Designing a minibinder against an archaeal UPF0147 protein

The binder covers a mostly helical surface near the C-terminal end of the archaeal UPF0147 protein ENO35_04000, where nonpolar side chains lie among charged and polar ones. It is an 89-residue minibinder that presents its second and third helices to this surface. Every complex here is a predicted structure, and effects on binding are computed from those models rather than measured.

Target sequence: MSKAEEELRAVIEVFDDLIGDQSIPRNLRKVITETKEKLMSKKDSLDLRIASAIFALEDLVNDPSLPIHARSSIFTIIGKLESISSSLS

Starting binder: PSEEEVEEVKEEIEEILDTLFELAEKLEELAPNVSPSDRKRVEMLVIYVESFDSDFYNVPLSYKQLEDLKIAISALKRFMERFLAKLEQ

This is the structural model for those sequences.
């Protein structure tokens, strides 16, 4: 397993924690779930999947119904994804 | 982790937080002249900066939590820098 794949697995664990967080409104948990699914899909290259995920997550953090504690996790995901994307170049 | 490693991470976080507050001030200066949706985004970003600052200074964080905080606020910093650049156009 490559370093990028190990780092991506760590990111997926954070996604799973958020998806299980009942304090997050259902519609936002659906967005998080769809983002995770697209990130894990093998339909596109990893760099494109990461860019799409970051875009979706950045849109999500602007939603006022997102609990403040969830935004820290989401920015952590974004930061880790940016690190993985940088290592692919 | 050594006491020196913990202190180094804390110093890095403090520097990033200082930058986040500077970015927040610049965004707030532009807010009266931008769209209502962009103004709302400025308000949310300021809240995120204040919440991360409070987490750092008011919550006893483990070394792992400090590293995650640094990742999250670094991602927030890059997001705010891109947004500021957009608004200044």
């Amino acid at each position: 397993m490559s370093k990028a794949e190990e780092e991506l697995r760590a990111v997926i664990e954070v996604f799973d924690d958020l998806i299980g967080d009942q304090s997050i409104p259902r519609n936002l948990r659906k967005v998080i779930t769809e983002t995770k699914e697209k990130l894990m899909s093998k339909k596109d290259s990893l760099d494109l999947r990461i860019a799409s995920a970051i875009f979706a997550l950045e849109d999500l953090v602007n939603d006022p119904s997102l609990p403040i504690h969830a935004r820290s996790s989401i920015f952590t995901i974004i930061g880790k994804l940016e690190s993985i994307s940088s290592s692919l170049s | 982790p050594s006491e020196e490693e913990v202190e180094e991470v804390k110093e890095e976080i403090e520097e990033i937080l200082d930058t986040l507050f500077e970015l927040a001030e610049k965004l707030e200066e532009l807010a009266p002249n931008v769209s209502p949706s962009d103004r709302k985004r400025v308000e949310m970003l300021v809240i995120y900066v204040e919440s991360f600052d409070s987490d750092f200074y008011n919550v006893p964080l483990s070394y792992k939590q400090l590293e995650d905080l640094k990742i999250a606020i670094s991602a927030l910093k890059r997001f705010m820098e891109r947004f500021l650049a957009k608004l200044e156009q």

Each variant is compared with the parent, the best design up to that point. All substitutions are in the binder.

Leu76, on the third helix, packs against the target's Phe75. What happens on changing leucine 76 to tryptophan?

Result: The predicted effect is strongly negative, and no reliable binding pose emerges. The large indole ring probably does not fit the space leucine occupies beside the target's Phe75.

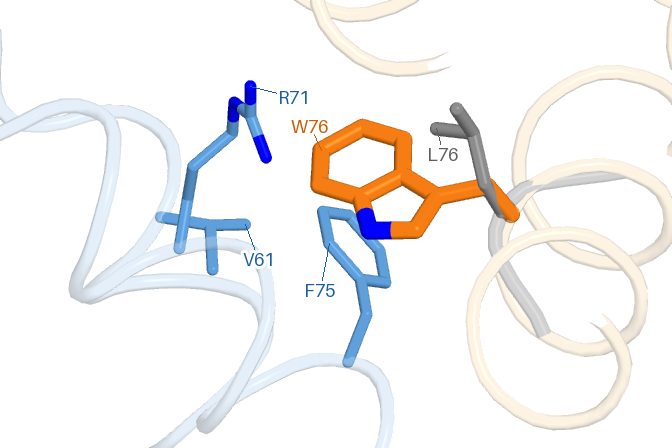
Leucine 76 to tryptophan, laid onto the parent's pose near target Val61, Arg71 and Phe75, with the old side chain gray, the new one orange and target residues blue. Dashes in these pictures mark polar contacts in a single prediction; the description keeps to bonds found in a majority of the models.

Ser74, on the same helix, makes no steady contact with the target. What does serine 74 to glycine do?

Result: The predicted effect is positive, and this variant becomes the parent. Gly74 makes no steady contact either, but the binder's Asp55 gains a salt bridge with the target's Arg71. Any benefit seems indirect, and the contacts do not show how it arises.

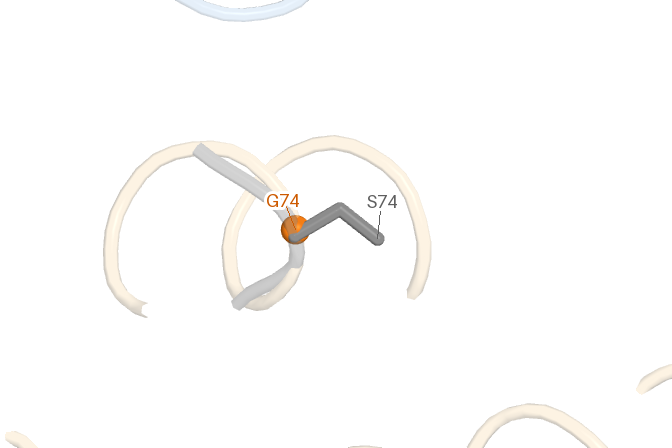
Serine 74 to glycine, with no target residue close enough to draw.

Ile71, also on the third helix, rests on the target's Thr76 and Gly79. How does isoleucine 71 to alanine fare?

Result: Its predicted effect is negative, and the pose becomes uncertain. A target glycine leaves room for a neighboring side chain, and this parent may depend on isoleucine to fill it.

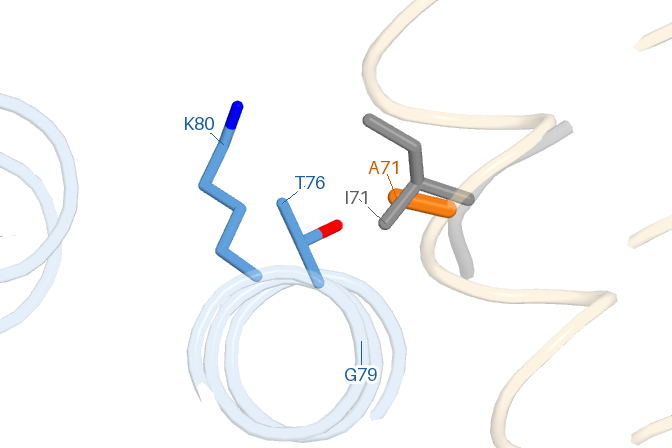
Isoleucine 71 to alanine, near target Thr76, Gly79 and Lys80.

Tyr48, on the second helix, hydrogen-bonds to the backbone of the target's Val61 and packs on its Arg71 and Phe75. The binder's Ala72 touches target Phe75 and Thr76. What follows from tyrosine 48 to histidine with alanine 72 to glycine?

Result: The pair has a large negative predicted effect and yields no dependable pose. Both substitutions reduce nonpolar surface near the target's Phe75, but their shares of the loss cannot be separated.

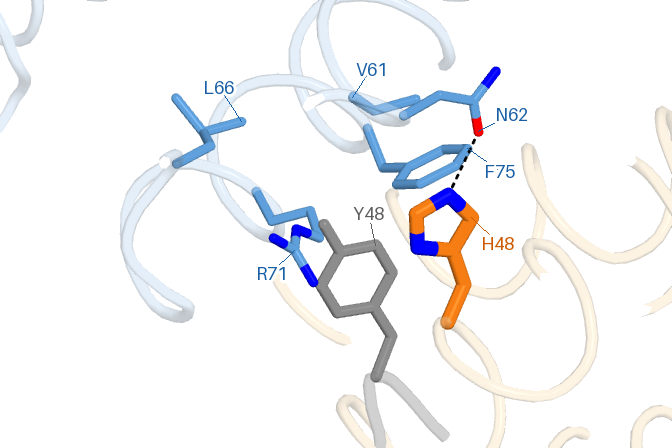
Tyrosine 48 to histidine, near target Val61, Asn62, Leu66, Arg71 and Phe75.

The parent's Leu76 lies against the target's Phe75. What is the effect of leucine 76 to isoleucine?

Result: Strongly negative, by prediction, with no convincing pose. Isoleucine matches leucine in size but branches closer to the backbone, which suggests that shape matters here as well as hydrophobicity.

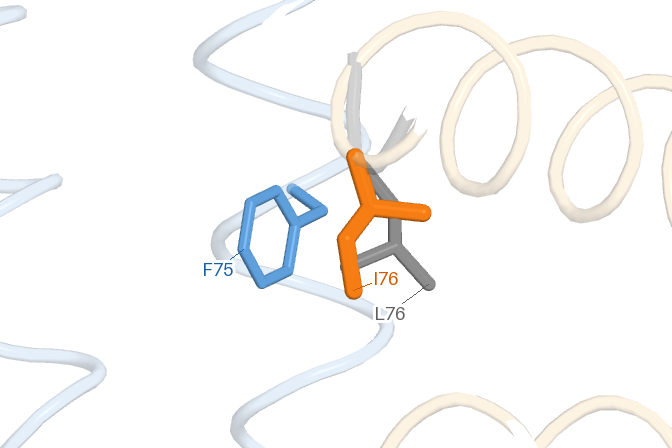
Leucine 76 to isoleucine, beside target Phe75.

On the second helix, Arg41 packs on and hydrogen-bonds to the target's Asn62, while Phe52 lies against target Arg71, Ser72 and Phe75. What comes of arginine 41 to lysine with phenylalanine 52 to tyrosine?

Result: The predicted effect is sharply negative, leaving the binder without a trustworthy placement. Tyrosine's hydroxyl may be hard to accommodate in a packed site, although neither substitution is tested alone.

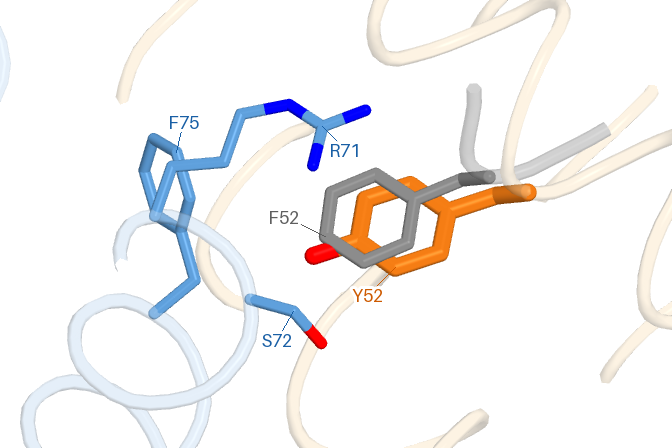
Phenylalanine 52 to tyrosine, near target Arg71, Ser72 and Phe75.

The binder's Ser51 hydrogen-bonds to the target's Arg71, and its Ala72 packs on target Phe75 and Thr76. How do serine 51 to alanine and alanine 72 to glycine fare together?

Result: They have a negative predicted effect. Ala51 only grazes target Ile68, and Gly72 hardly reaches target Phe75 and Thr76. The binder's Asp68 gains contact with target Thr76, and its Phe79 with target Phe75. However, target Arg71 loses its links to binder Ser51, Phe52 and Asp55, and binder Arg41 stops packing on target Asn62. The loosening along the second helix may outweigh the gains.

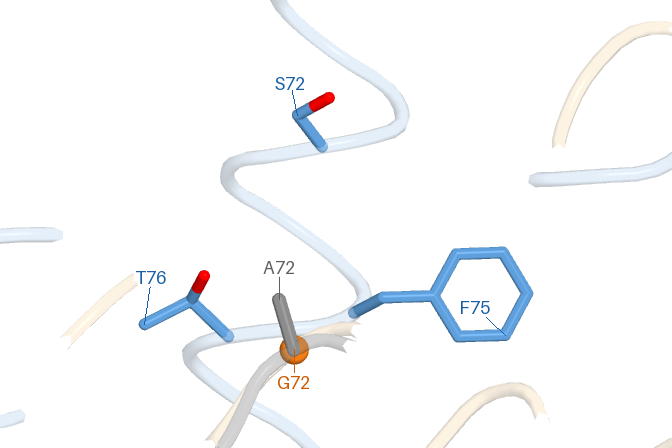
Alanine 72 to glycine, near target Ser72, Phe75 and Thr76.

Arg41 packs on and hydrogen-bonds to the target's Asn62, and the binder's Met44 touches target Asn62 and Pro64. What about arginine 41 to lysine with methionine 44 to leucine?

Result: The predicted effect is strongly positive, and both substitutions are carried forward. Lys41 and Leu44 each pack on target Asn62, without the hydrogen bond or the proline contact, so the contacts do not explain the gain. Leucine's lower flexibility may help, but the credit belongs to the pair. Since Lys41 is tolerated here, Tyr52 looks the likelier cause of the earlier loss.

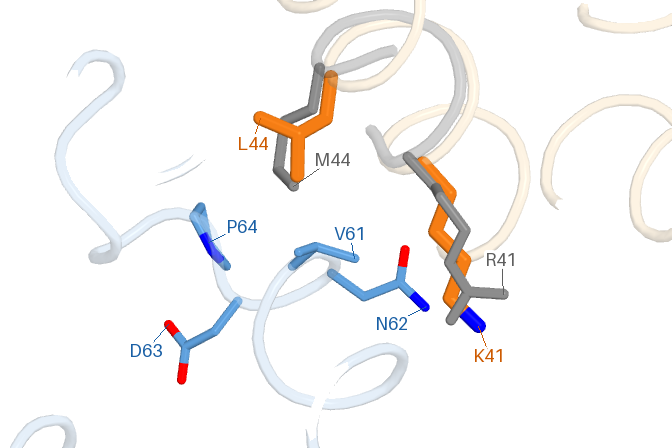
Methionine 44 to leucine and arginine 41 to lysine, near target Val61, Asn62, Asp63 and Pro64.

Tyr48 now hydrogen-bonds to the backbone of target Val61 and packs on target Val61, Ile68, Arg71 and Phe75. The binder's Phe52 meets target Arg71, Ser72 and Phe75. What happens with tyrosine 48 to leucine and phenylalanine 52 to methionine?

Result: A positive predicted effect makes this the new parent. Leu48 packs on target Arg71, Ser72 and Phe75, and Met52 on target Ser72. The binder's Leu44 reaches target Pro64 and its Phe79 reaches target Phe75, while binder Ser51 and Asp55 lose their polar links to target Arg71. Replacing both rings with aliphatic chains may let the helices settle more snugly.

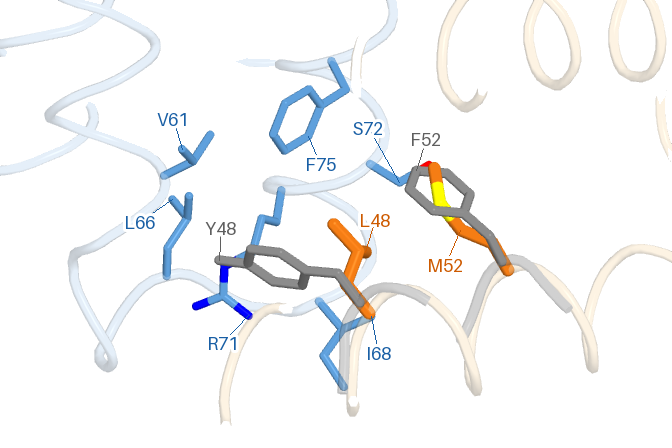
Tyrosine 48 to leucine and phenylalanine 52 to methionine, near target Val61, Leu66, Ile68, Arg71, Ser72 and Phe75.

Leu48 sits against target Arg71, Ser72 and Phe75, and the binder's Met52 against target Ser72. What do leucine 48 to serine and methionine 52 to phenylalanine do?

Result: Their predicted effect is large and negative. Ser48 merely brushes target Arg71, Phe52 keeps the contact with target Ser72, and binder Asp68 stops packing on target Thr76. Earlier parents carry Phe52, so the gap left by the small, polar serine is the likelier cause.

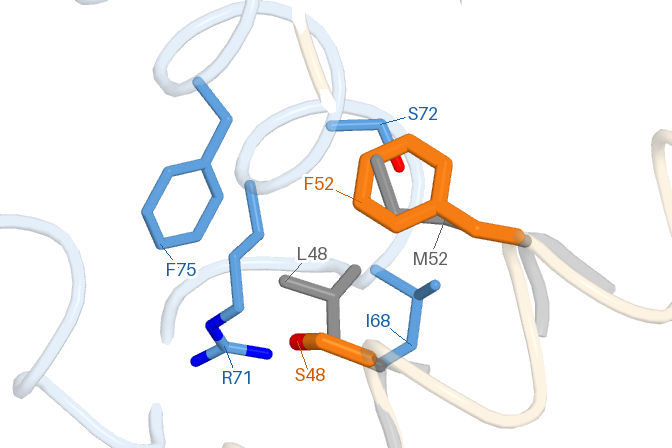
Leucine 48 to serine and methionine 52 to phenylalanine, near target Ile68, Arg71, Ser72 and Phe75.

Leu48 packs on target Arg71, Ser72 and Phe75, while Phe79, on the binder's third helix, covers target Glu58, Val61 and Phe75. How does leucine 48 to lysine with phenylalanine 79 to leucine compare?

Result: The predicted effect is heavily negative, and no credible pose is found. Lysine would bring a positive charge near the target's Arg71, and leucine offers less surface than phenylalanine. Either could be responsible.

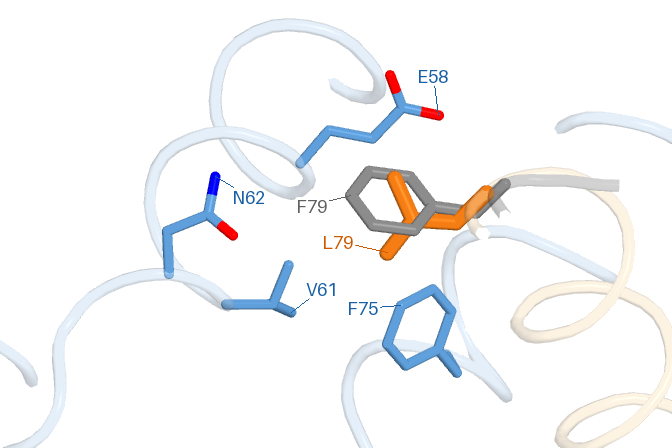
Phenylalanine 79 to leucine, laid onto the parent's pose near target Glu58, Val61, Asn62 and Phe75.

Leu76 touches the target's Phe75, and the binder's Arg78 forms a salt bridge with target Glu82. What follows from leucine 76 to asparagine with arginine 78 to serine?

Result: For this pair the predicted effect is strongly negative, with the pose unresolved. Asparagine puts a polar amide at a hydrophobic contact and serine cannot form the salt bridge, so both may contribute.

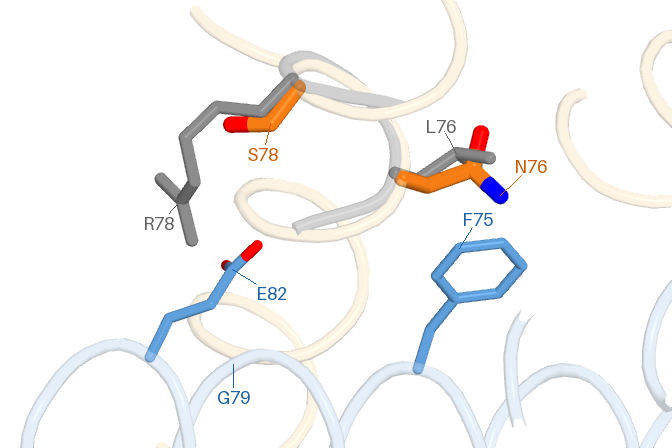
Leucine 76 to asparagine and arginine 78 to serine, laid onto the parent's pose near target Phe75, Gly79 and Glu82.

Ala72 packs on the target's Phe75 and Thr76. What does alanine 72 to glycine do by itself?

Result: The predicted effect is neutral, and the parent stays. Gly72 has only faint contact with those residues, but binder Asp68 gains a backbone hydrogen bond with target Thr76, perhaps compensating. This points toward His48 and Ala51 in the earlier losses involving Gly72, though the parent has since changed.

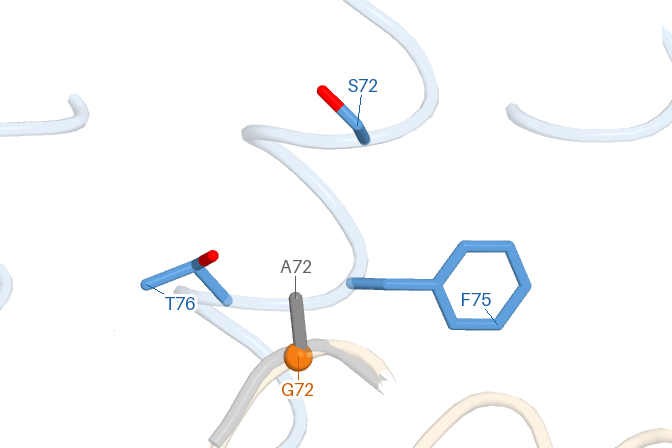
Alanine 72 to glycine, beside target Ser72, Phe75 and Thr76.

Ile47, on the second helix, touches target Ile68. Asp68, on the third, packs on target Thr76 and forms a salt bridge with target Lys80. What is the effect of isoleucine 47 to glutamate with aspartate 68 to asparagine?

Result: The predicted effect is negligible, so neither is kept. Glu47 still packs on target Ile68, and Asn68 stays on target Thr76 while hydrogen-bonding to target Lys80. Both sites may be exposed enough to accept a change in charge.

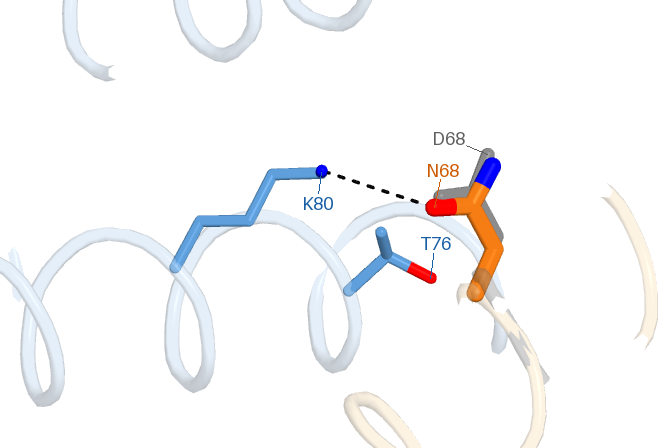
Aspartate 68 to asparagine, near target Thr76 and Lys80.

Asp68 contacts target Thr76 and Lys80, and the binder's Ile71 packs on target Thr76, Gly79 and Lys80. How do aspartate 68 to asparagine and isoleucine 71 to alanine fare?

Result: Together they have a neutral predicted effect and are not adopted. Asn68 packs on target Thr76 and hydrogen-bonds to target Lys80, while Ala71 touches only target Gly79. Alanine is costly in the earlier parent, so either the intervening substitutions or Asn68 may make isoleucine's bulk dispensable.

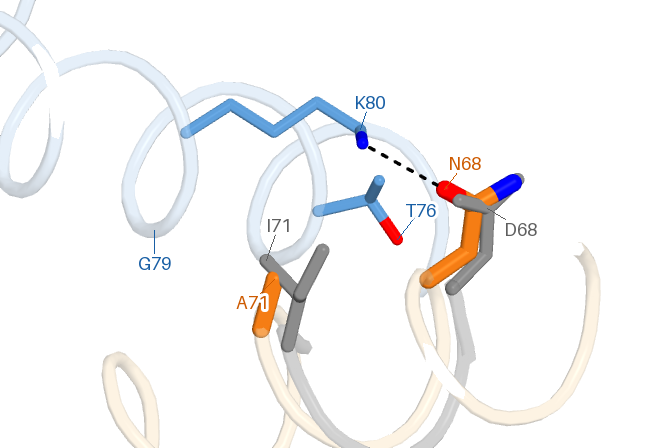
Isoleucine 71 to alanine and aspartate 68 to asparagine, near target Thr76, Gly79 and Lys80.

Val9, on the first helix, has no steady target contact. What happens with valine 9 to isoleucine?

Result: There is essentially no predicted effect, and the parent stands. Ile9 also lies off the interface, where an extra methylene presumably matters little.

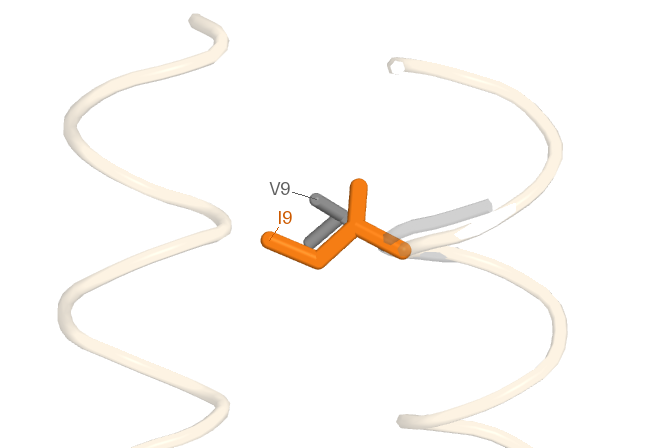
Valine 9 to isoleucine, with no target residue near enough to show.

Leu76 rests on target Phe75, and the binder's Phe79 on target Glu58, Val61 and Phe75. What comes of leucine 76 to serine with phenylalanine 79 to methionine?

Result: The predicted effect is strongly negative. Ser76 still touches target Phe75, and Met79 keeps target Val61 and Phe75 but loses target Glu58. Binder Asp68 gains a backbone hydrogen bond with target Thr76, while binder Met52 leaves target Ser72. The contacts that persist probably bury less nonpolar surface, though neither substitution is isolated.

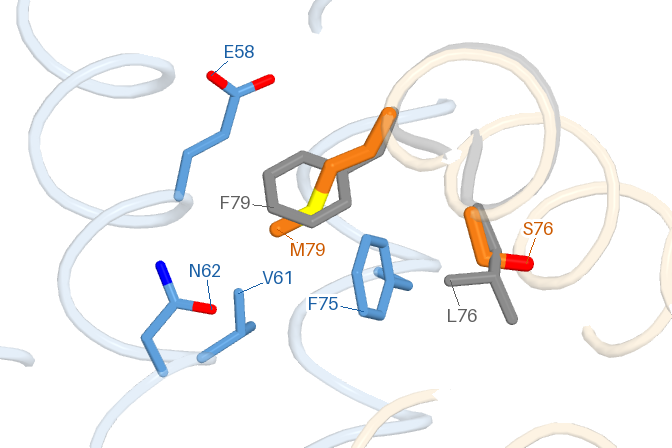
Phenylalanine 79 to methionine and leucine 76 to serine, near target Glu58, Val61, Asn62 and Phe75.

The best design overall carries Lys41, Leu44, Leu48, Met52 and Gly74. Relative to the start, the predicted effect is strongly positive, and the interface is modelled with confidence.

Final binder: PSEEEVEEVKEEIEEILDTLFELAEKLEELAPNVSPSDRKKVELLVILVESMDSDFYNVPLSYKQLEDLKIAIGALKRFMERFLAKLEQ

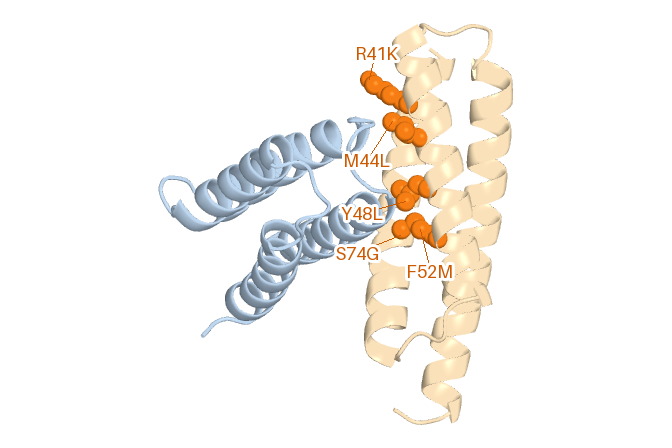
The final complex, with the target pale blue, the binder pale orange and side chains that differ from the start as orange spheres.

The predictions favor a close nonpolar fit around the target's Phe75, supplied by binder Leu48, Ala72, Ala75, Leu76 and Phe79. Position 76 has the clearest preference, for leucine, since tryptophan and isoleucine are each costly alone. Leucine at 48, paired with methionine at 52, is favored over the original aromatic pair, and Lys41 with Leu44 suits the target's Asn62 and Pro64. Away from the interface, glycine is favored over serine at 74.

Around this center, binder Arg78 and Arg82 pair with target Glu82 and Glu58, although neither salt bridge is tested alone. Binder position 68 accepts aspartate or asparagine opposite target Lys80, positions 47 and 72 allow some latitude, and isoleucine is the safer choice at 71. The predictions argue against replacing Leu76 and, on the evidence of paired substitutions only, against histidine, serine or lysine at 48, tyrosine at 52, and giving up the aromatic ring at 79.